# Editing a nanobody against a CHAD domain protein

A proline on a loop beside several helices marked this site on a CHAD domain-containing protein from Chloroflexota. Every structure and binding outcome described here was predicted in silico by a model that scores interfaces, and none was measured.

Target sequence: MSDLYNQIVDDRGSLERLVARIPGFNGYMERSARRTADRLLRDYIASQMALRIKRFASLEKQLLDAGHMNLMSKTRRIKSRMQTYHDKIKTAAPKHSGFFEKVKIGADELERIYRFDEAQIHHVEQFDPVLEQMEAAIRASADIEAVLTEFDALCDDVDKAFAQREDVIIQLGTSI

Starting nanobody: EVQLVESGGGLVQAGGSLRLSCVASGITLENKVMAWYRQPPGNERDWVATIFNEITLYADSVKGRFTVSRDNAKNTLYLQMNSLEPEDTATYYCWDSHRQIWGQGTLVTVSS

Predicted complex (target, then binder):
């Protein structure tokens, strides 16, 4: 029995949870499919952020309709940060030509990549409770600026998660 | 409210082709993970194909014969089925992963 294989399969089920979100996703196990798997996960994470950007834009319109024009510079800045993250994750392929075909990635490194990918999804999902708070704050016409400030922390979290994953990819590329 | 409505099923002879449609209402398909599943008579639902944006994934049993596609302007998901076999006989469903919503299904019968 391979301890490395069992560690990947048993590690909090990160691969299993990724498969549940994208039917047909097979992970990074097959070297020939790794480029497709990386693009798929990046596009998935970007698509999840895009849903939150769309909801934020809808709430921004509600703020305008409710007469809170003084907050528009803050909402535009937050939306821009969310869009920047979306664009970064969507286009962040490894720079090394042939990286996925040539790099020998061990089981520990694969598990780290799965955990970072799942962690990024969880950070994007953390926008949901704050978006609900924003909607409630708009209806109450109270505490709106405080809720908007929470979005800056959320943006910091997704940027950090992205940077941590990129560090692992760069490290793997330099150890060829 | 939010609905997925499949159409295009029917009776077809082995080797033939069909194109299924799934029209979404109350939800937009853009940026969503959409899938086709099928339920053969007396069996569980099996995954067939997945699409989001420009990425497509296929079950081994349909790879090379089926093509999933999407028209965002018409808010419609398609499944082009070629070289149909009797084993492809099933009720076909489209599925939205975000809200986990199923359509009502469309029956495909492949006769030999």
């Amino acid at each position: 029995m391979s301890d490395l294989y069992n560690q990947i399969v048993d590690d909090r089920g990160s691969l299993e949870r990724l498969v549940a979100r994208i039917p047909g996703f097979n992970g990074y196990m097959e070297r020939s499919a790794r480029r497709t798997a990386d693009r798929l996960l990046r596009d998935y994470i970007a698509s999840q952020m895009a849903l939150r950007i769309k909801r934020f834009a809808s709430l921004e319109k509600q703020l305008l309709d409710a007469g809170h024009m003084n907050l528009m510079s803050k909402t535009r800045r937050i939306k821009s940060r969310m869009q920047t993250y979306h664009d970064k994750i969507k286009t962040a392929a490894p720079k090394h030509s042939g990286f996925f075909e040539k790099v020998k990635i061990g089981a520990d490194e694969l598990e780290r990549i799965y955990r970072f990918d799942e962690a990024q999804i969880h950070h994007v999902e953390q926008f949901d409770p704050v978006l609900e708070q924003m909607e409630a704050a708009i209806r109450a016409s109270a505490d709106i600026e405080a809720v908007l400030t929470e979005f800056d922390a959320l943006c910091d979290d997704v940027d950090k998660a992205f940077a941590q994953r990129e560090d692992v990819i760069i490290q793997l590329g330099t150890s060829i | 409210e939010v609905q997925l409505v499949e159409s295009g099923g029917g009776l077809v002879q082995a080797g033939g082709s069909l194109r299924l449609s799934c029209v979404a209402s109350g939800i937009t398909l853009e940026n969503k993970v959409m899938a086709w599943y099928r339920q053969p008579p007396g069996n569980e639902r099996d995954w067939v194909a997945t699409i989001f944006n420009e990425i497509t994934l296929y079950a081994d049993s349909v790879k090379g014969r089926f093509t999933v596609s999407r028209d965002n302007a018409k808010n419609t998901l398609y499944l082009q089925m070629n070289s149909l076999e009797p084993e492809d006989t099933a009720t076909y469903y489209c599925w939205d992963s975000h809200r986990q919503i199923w359509g009502q299904g469309t029956l495909v019968t492949v006769s030999s």

Initially, the binder's Trp47, Thr50 and Trp95 surrounded target Pro23. Binder Phe52 lay against target Leu40, Asp43 and Tyr44, while binder His98 reached target Leu51. Each trial edited the best design so far, called the baseline.

## Trial 1: H98N

The binder's His98, in CDR3, rested against target Leu51. Changing it to asparagine gave a predicted gain and set a new baseline. Asn98 hydrogen-bonded to target Gln48, suggesting that a compact amide suited this spot better than a ring.

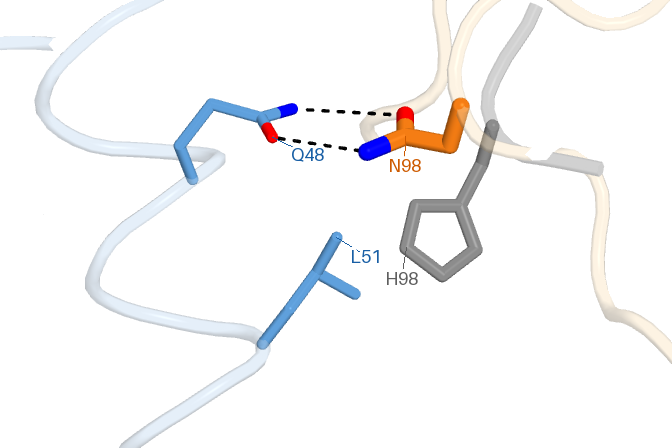
H98N near target Gln48 and Leu51, with the old side chain gray, the new one orange and target residues blue. These views use one predicted model apiece and draw its polar contacts as dashes; the text counts only contacts that most of the models share.

## Trial 2: V33K, A35P, L57P, S97E

Binder Val33 touched target Ile22 and Tyr44, while binder Ala35, Leu57 and Ser97 respectively grazed target Pro23, met Gly24 and hydrogen-bonded to the Arg21 backbone. The variant was far inferior by the score and could not be placed reliably. Buried charges or backbone strain from the prolines may have contributed.

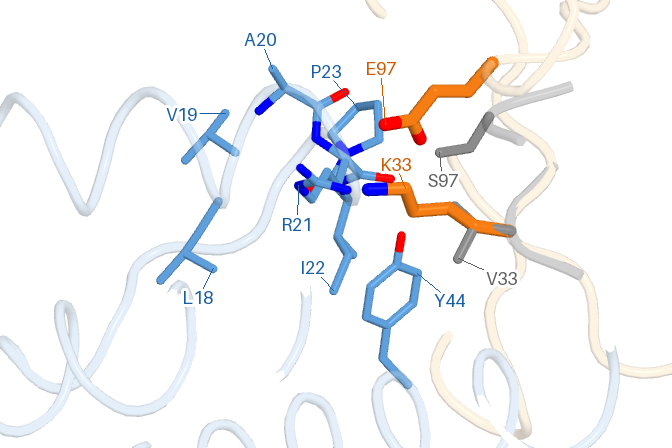
V33K and S97E overlaid on the earlier pose, near target Arg21, Ile22 and Tyr44.

## Trial 3: W95R

Arginine replaced binder Trp95, which lay against target Pro23. This underperformed in silico. Arg95 found no lasting partner, and binder Ser97 lost its bond to target Arg21. Aromatic rings stack well on proline, which a flexible, charged side chain probably could not match.

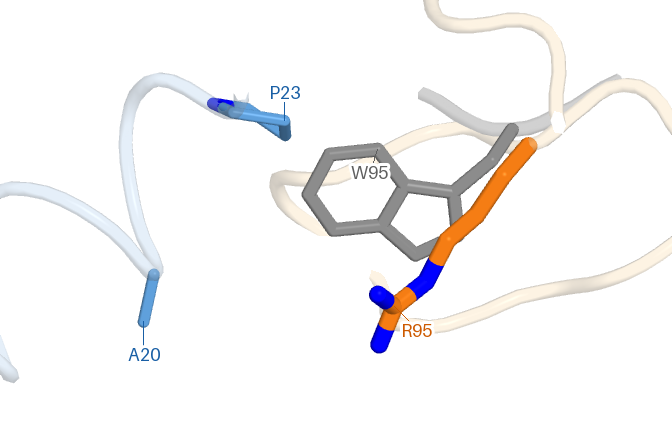
W95R beside target Ala20 and Pro23.

## Trial 4: T50D

Binder Thr50, in CDR2, both touched target Pro23 and hydrogen-bonded to its backbone. Aspartate brought a large predicted loss, and no dependable pose emerged. A carboxylate cannot donate a hydrogen bond as threonine does, and its charge was probably costly to bury.

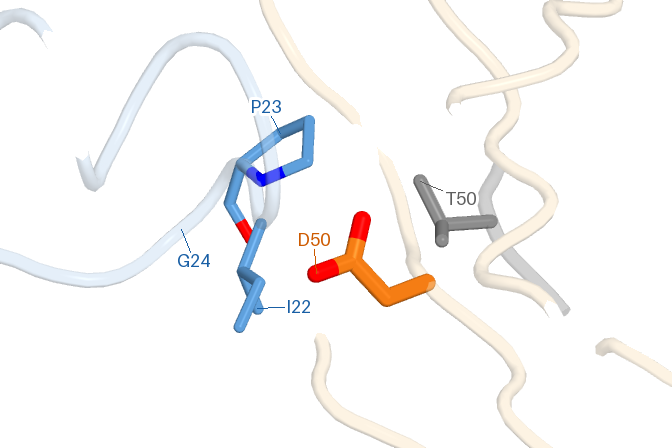
T50D beside target Ile22, Pro23 and Gly24.

## Trial 5: L57F, S97D

Binder Leu57 contacted target Gly24, and binder Ser97 bonded to the target's Arg21 backbone. The pair of edits proved inferior by the score. Phe57 reached target Gly24 and Leu40, but Asp97 only brushed target Arg21 and Tyr44. Either the added bulk or the unpaired charge could have been responsible.

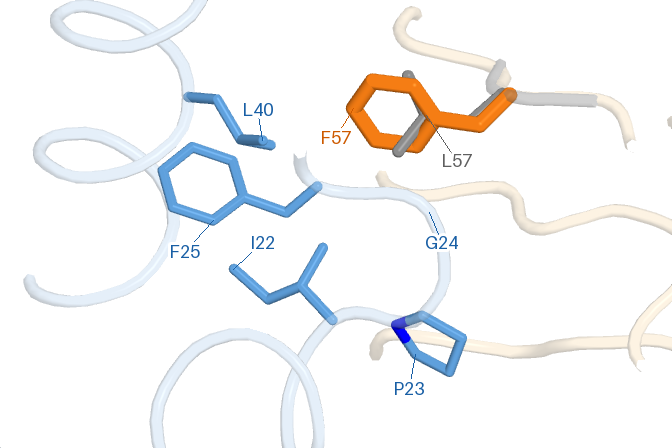
L57F near target Gly24, Phe25 and Leu40.

## Trial 6: E54D, I55S

In the binder's CDR2, Glu54 had no consistent partner, and Ile55 leaned on target Leu40. The variant outperformed the baseline in silico, and both edits were carried forward.

Ser55 hydrogen-bonded to target Asp43, which Asp54 merely grazed. Binder Asn53 gained a bond to that aspartate's backbone, while binder Asn31 and Phe52 reached target Ala50 and Ile22, respectively. A small hydroxyl facing the carboxylate plausibly helped the loop settle, though neither edit was tested alone.

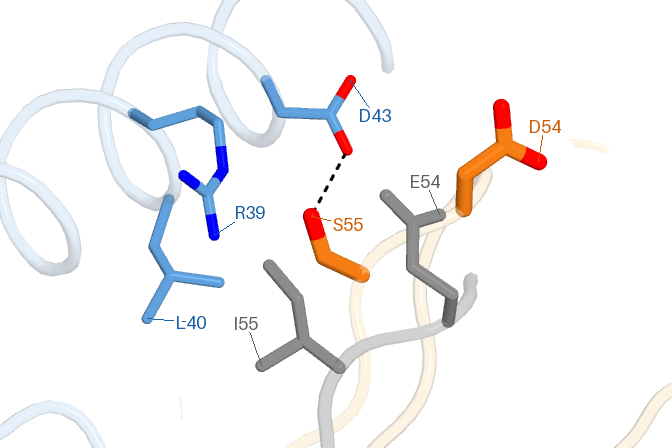
I55S and E54D near target Arg39, Leu40 and Asp43.

## Trial 7: N31D

Binder Asn31, in CDR1, sat against target Ala50 and Leu51. Substituting aspartate produced a predicted loss. Asp31 formed a salt bridge with target Lys54, but binder Asn53 lost its bond to the target's Asp43 backbone, and binder Asn98 released target Gln48. The ion pair apparently did not repay those losses.

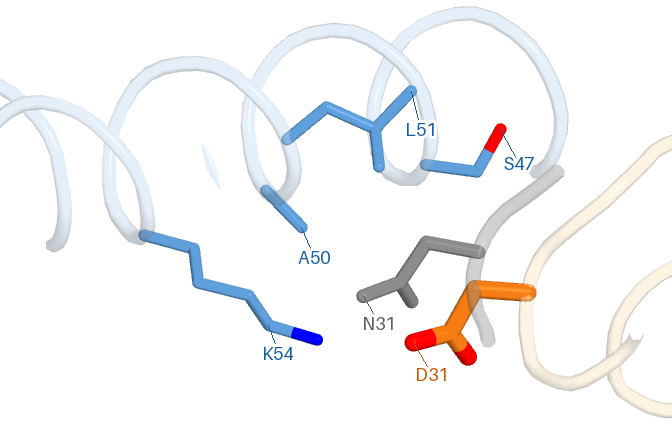
N31D near target Ala50, Leu51 and Lys54.

## Trial 8: N31D, N53A

The same Asn31 edit was paired with alanine at binder Asn53, which hydrogen-bonded to the side chain and backbone of target Asp43. The combination was inferior by the score. Asp31 touched target Leu51 and bridged to Lys54, while Ala53 only skimmed target Ser47. Since N31D had underperformed alone, the alanine's effect remained unclear.

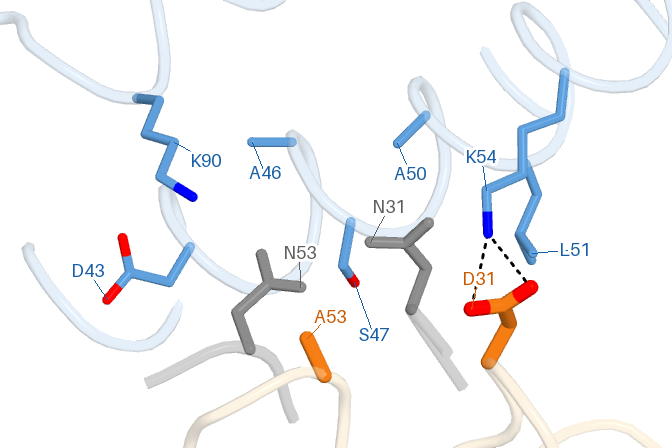
N31D and N53A near target Asp43, Ser47, Leu51 and Lys54.

## Trial 9: T28S, F52V, N53K, S55A

Binder Thr28 grazed target Lys54, and binder Phe52 nestled among target Ile22, Leu40, Asp43 and Tyr44. The binder's Asn53 and Ser55 both bonded to that aspartate. A large predicted loss followed the edits.

Val52 retained only target Asp43, which Ala55 scarcely reached. Ser28 and Lys53 had no stable partners, although binder Ala35 gained target Pro23. Losing hydrophobic contact and hydrogen bonds together probably explained the drop.

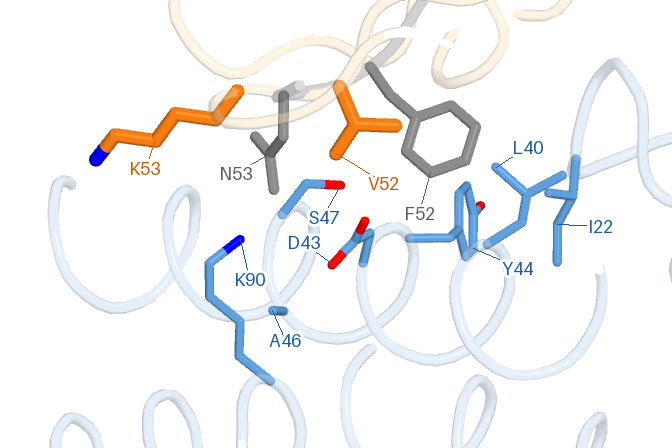
F52V and N53K near target Ile22, Leu40, Asp43 and Tyr44.

## Trial 10: N98P

Proline replaced binder Asn98, the hydrogen-bond partner of target Gln48. The design underperformed in silico. Pro98 made no persistent contact, supporting the idea that a polar side chain was useful here.

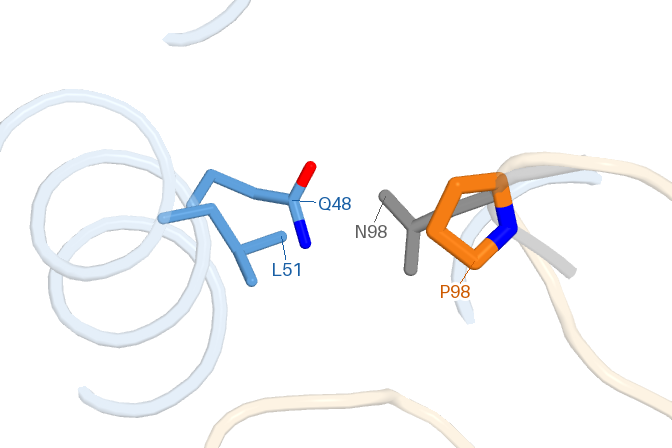
N98P near target Gln48 and Leu51.

## Trial 11: V33I, T50R, N53W, N98Y

Binder Val33 touched target Tyr44, while binder Thr50, Asn53 and Asn98 hydrogen-bonded to target Pro23, Asp43 and Gln48, respectively. By the score, the variant was far inferior, and its placement was uncertain. Every edit enlarged a side chain, so crowding was plausible, but no single cause was isolated.

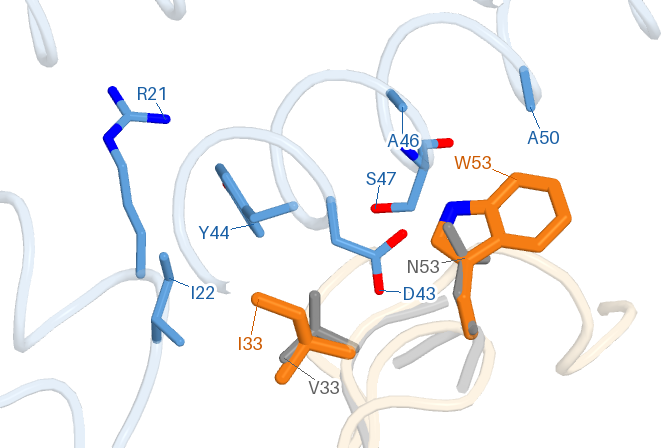
V33I and N53W overlaid on the earlier pose, near target Ile22, Asp43 and Tyr44.

## Trial 12: L29I, N31D, N53D, N98D

Binder Leu29 had no regular partner. The three binder asparagines met, in order, target Ala50 and Leu51, target Asp43, and target Gln48. The result was a predicted loss.

The binder shifted, leaving Ile29, Asp31 and Asp53 unengaged, and its Lys32, Ser55 and Ser97 lost contacts. Asp98 formed a salt bridge and a backbone hydrogen bond with target Lys90 but sat close to target Asp43. Added negative charge near that acid may have disfavored the original pose.

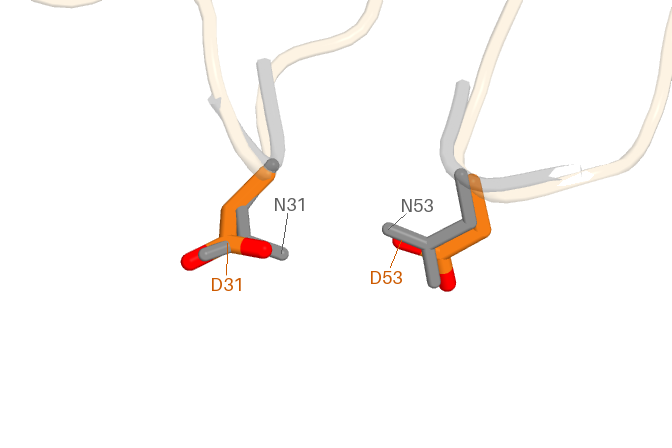
N31D and N53D with the old binder overlaid on the new pose, and no target residue close enough to draw.

## Trial 13: T28L, N98D

Binder Thr28 lightly touched target Lys54, and binder Asn98 bonded to target Gln48. Together the edits underperformed in silico. Neither new residue held a contact. Binder Glu30 gained a salt bridge to target Lys54, but binder Asn31 left target Ala50 and binder Asn53 lost its backbone partner. As with N98P, removing the amide probably contributed.

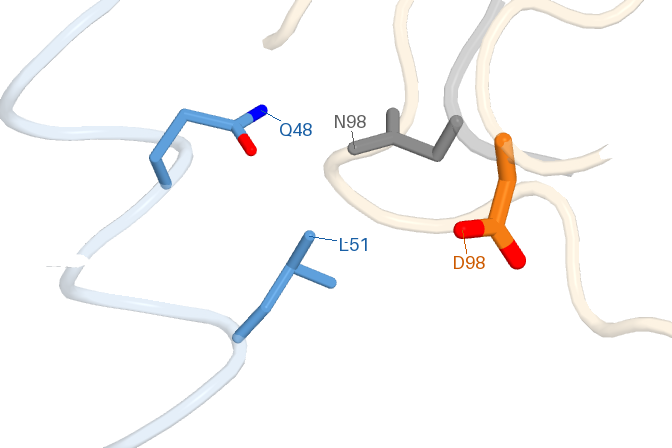
N98D near target Gln48 and Leu51.

## Trial 14: N53I

Isoleucine replaced binder Asn53, which touched and hydrogen-bonded to target Asp43. Predicted binding was essentially unchanged, and the baseline stayed.

In a shifted pose, Ile53 lay against target Ser47 and Leu51. Binder Val33, Ala35 and Tyr37 gained contacts with the target's proline loop, while binder Asn31, Lys32 and Phe52 lost some elsewhere. These changes apparently balanced, so the asparagine's bonds seemed replaceable.

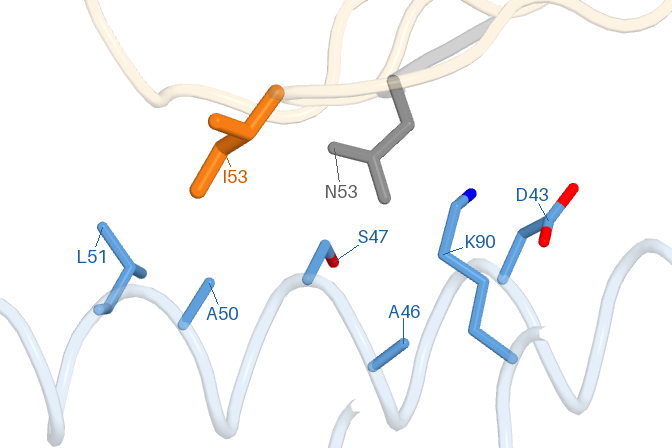
N53I near target Asp43, Ser47 and Leu51.

## Trial 15: K32R, F52I, D54W, S97G

Binder Lys32 touched target Leu51, and binder Phe52 covered the target patch around Leu40 and Tyr44. Binder Asp54 grazed target Asp43, and binder Ser97 bonded to target Arg21. This variant was superior by the score and became the baseline.

Trp54 spread across target Asp43, Ala46, Ser47, His86 and Lys90. Arg32 kept target Leu51, Ile52 kept target Leu40 and Tyr44, and Gly97 had no lasting partner. Binder Glu30 gained a salt bridge to target Lys54, while binder Asn53 lost its bond to the target backbone. The broad indole plausibly buried more surface, though this trial alone could not apportion credit.

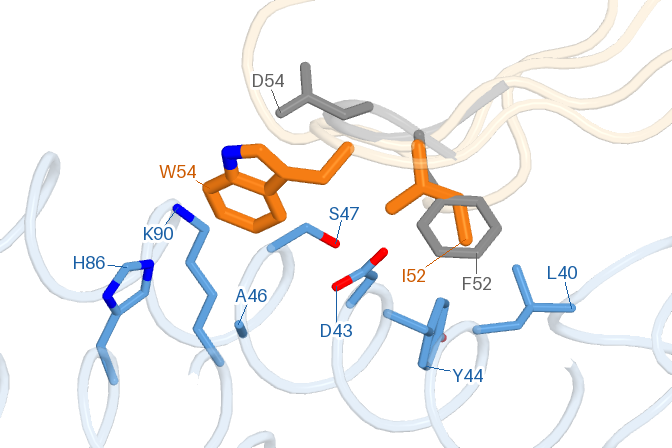
F52I and D54W near target Leu40, Asp43, Tyr44, His86 and Lys90.

## Trial 16: W54L

Leucine replaced binder Trp54, whose contacts stretched from target Asp43 to His86 and Lys90. The edit gave a predicted loss. Leu54 held none of those contacts, suggesting that the ring's size and reach mattered beyond simple hydrophobicity.

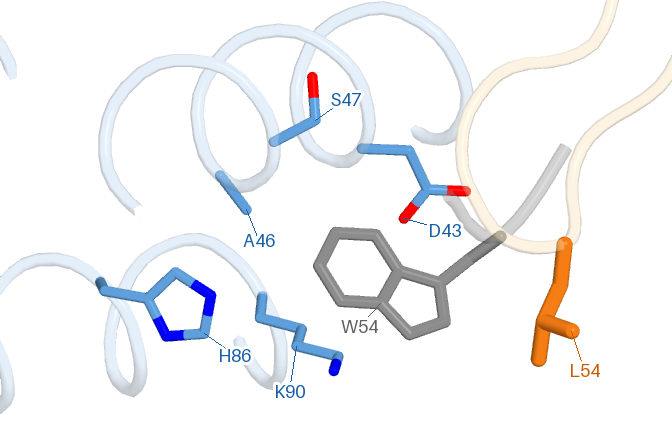
W54L near target Asp43, Ala46, Ser47, His86 and Lys90.

## Trial 17: I52E

Binder Ile52 rested on target Leu40 and Tyr44. With glutamate there, the design underperformed severely in silico and had no trustworthy pose. A carboxylate was probably ill suited to a hydrophobic patch bordered by the target's acidic Asp43.

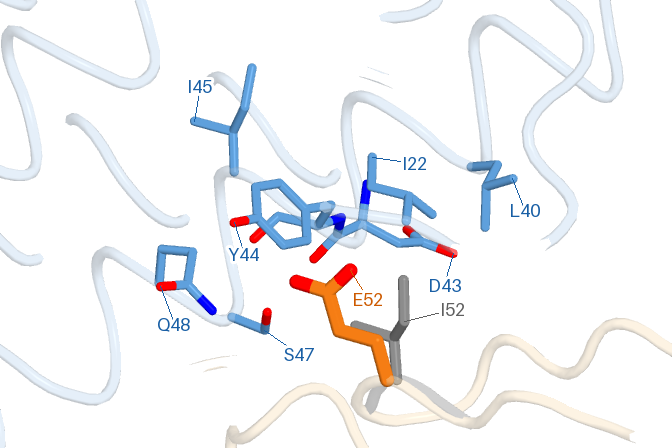
I52E overlaid on the earlier pose, near target Leu40, Asp43 and Tyr44.

## Trial 18: E30Q

Glutamine replaced binder Glu30, the salt-bridge partner of target Lys54. The variant was about level by the score and was not carried forward. Gln30 only brushed target Leu51 and Lys54. Binder Trp54 and Ser55 gained backbone hydrogen bonds with target Asp43, while binder Asn53 left target Ser47 and Trp54 left target His86. The bridge was perhaps worth little, or its loss was compensated.

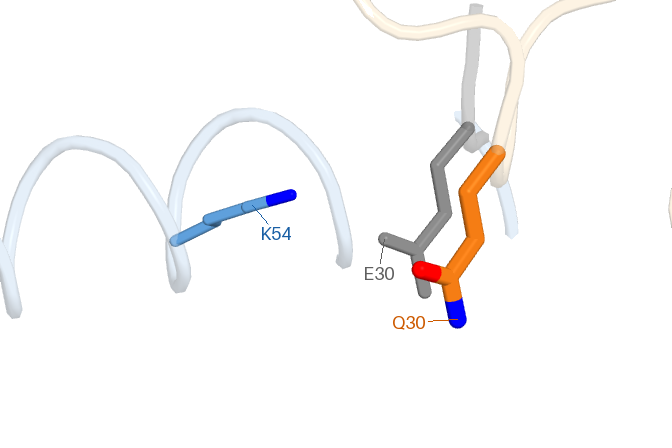
E30Q beside target Lys54.

## The final design

The best design came from trial 15 and was far superior to the start by the score, with a confidently predicted interface. It carried K32R, F52I, E54W (by way of aspartate), I55S, S97G and H98N.

Final nanobody: EVQLVESGGGLVQAGGSLRLSCVASGITLENRVMAWYRQPPGNERDWVATIINWSTLYADSVKGRFTVSRDNAKNTLYLQMNSLEPEDTATYYCWDGNRQIWGQGTLVTVSS

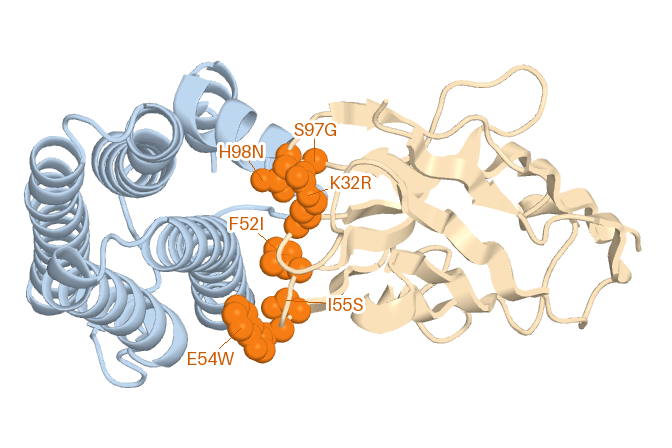
The final complex, with the target pale blue, the binder pale orange and side chains that differ from the start as orange spheres.

## What this target wanted from a binder

Around target Pro23, the predictions favored an aromatic ring at binder position 95 and a small hydrogen-bond donor at 50, accompanied by framework Tyr37 and Trp47. Along the helices, they favored a hydrophobic residue at binder position 52 large enough to cover target Leu40 and Tyr44, and tryptophan at binder position 54 reaching target His86 and Lys90. Neutral polar partners completed the preferred interface, with binder Ser55 facing target Asp43 and binder Asn98 facing target Gln48. Binder positions 30 and 53 tolerated some change.

The predictions disfavored acids at binder positions 31, 50 and 52, arginine at 95, leucine at 54 and loss of the amide at 98. A new salt bridge brought no predicted gain in the variants that also gave up the hydrogen bond to target Gln48.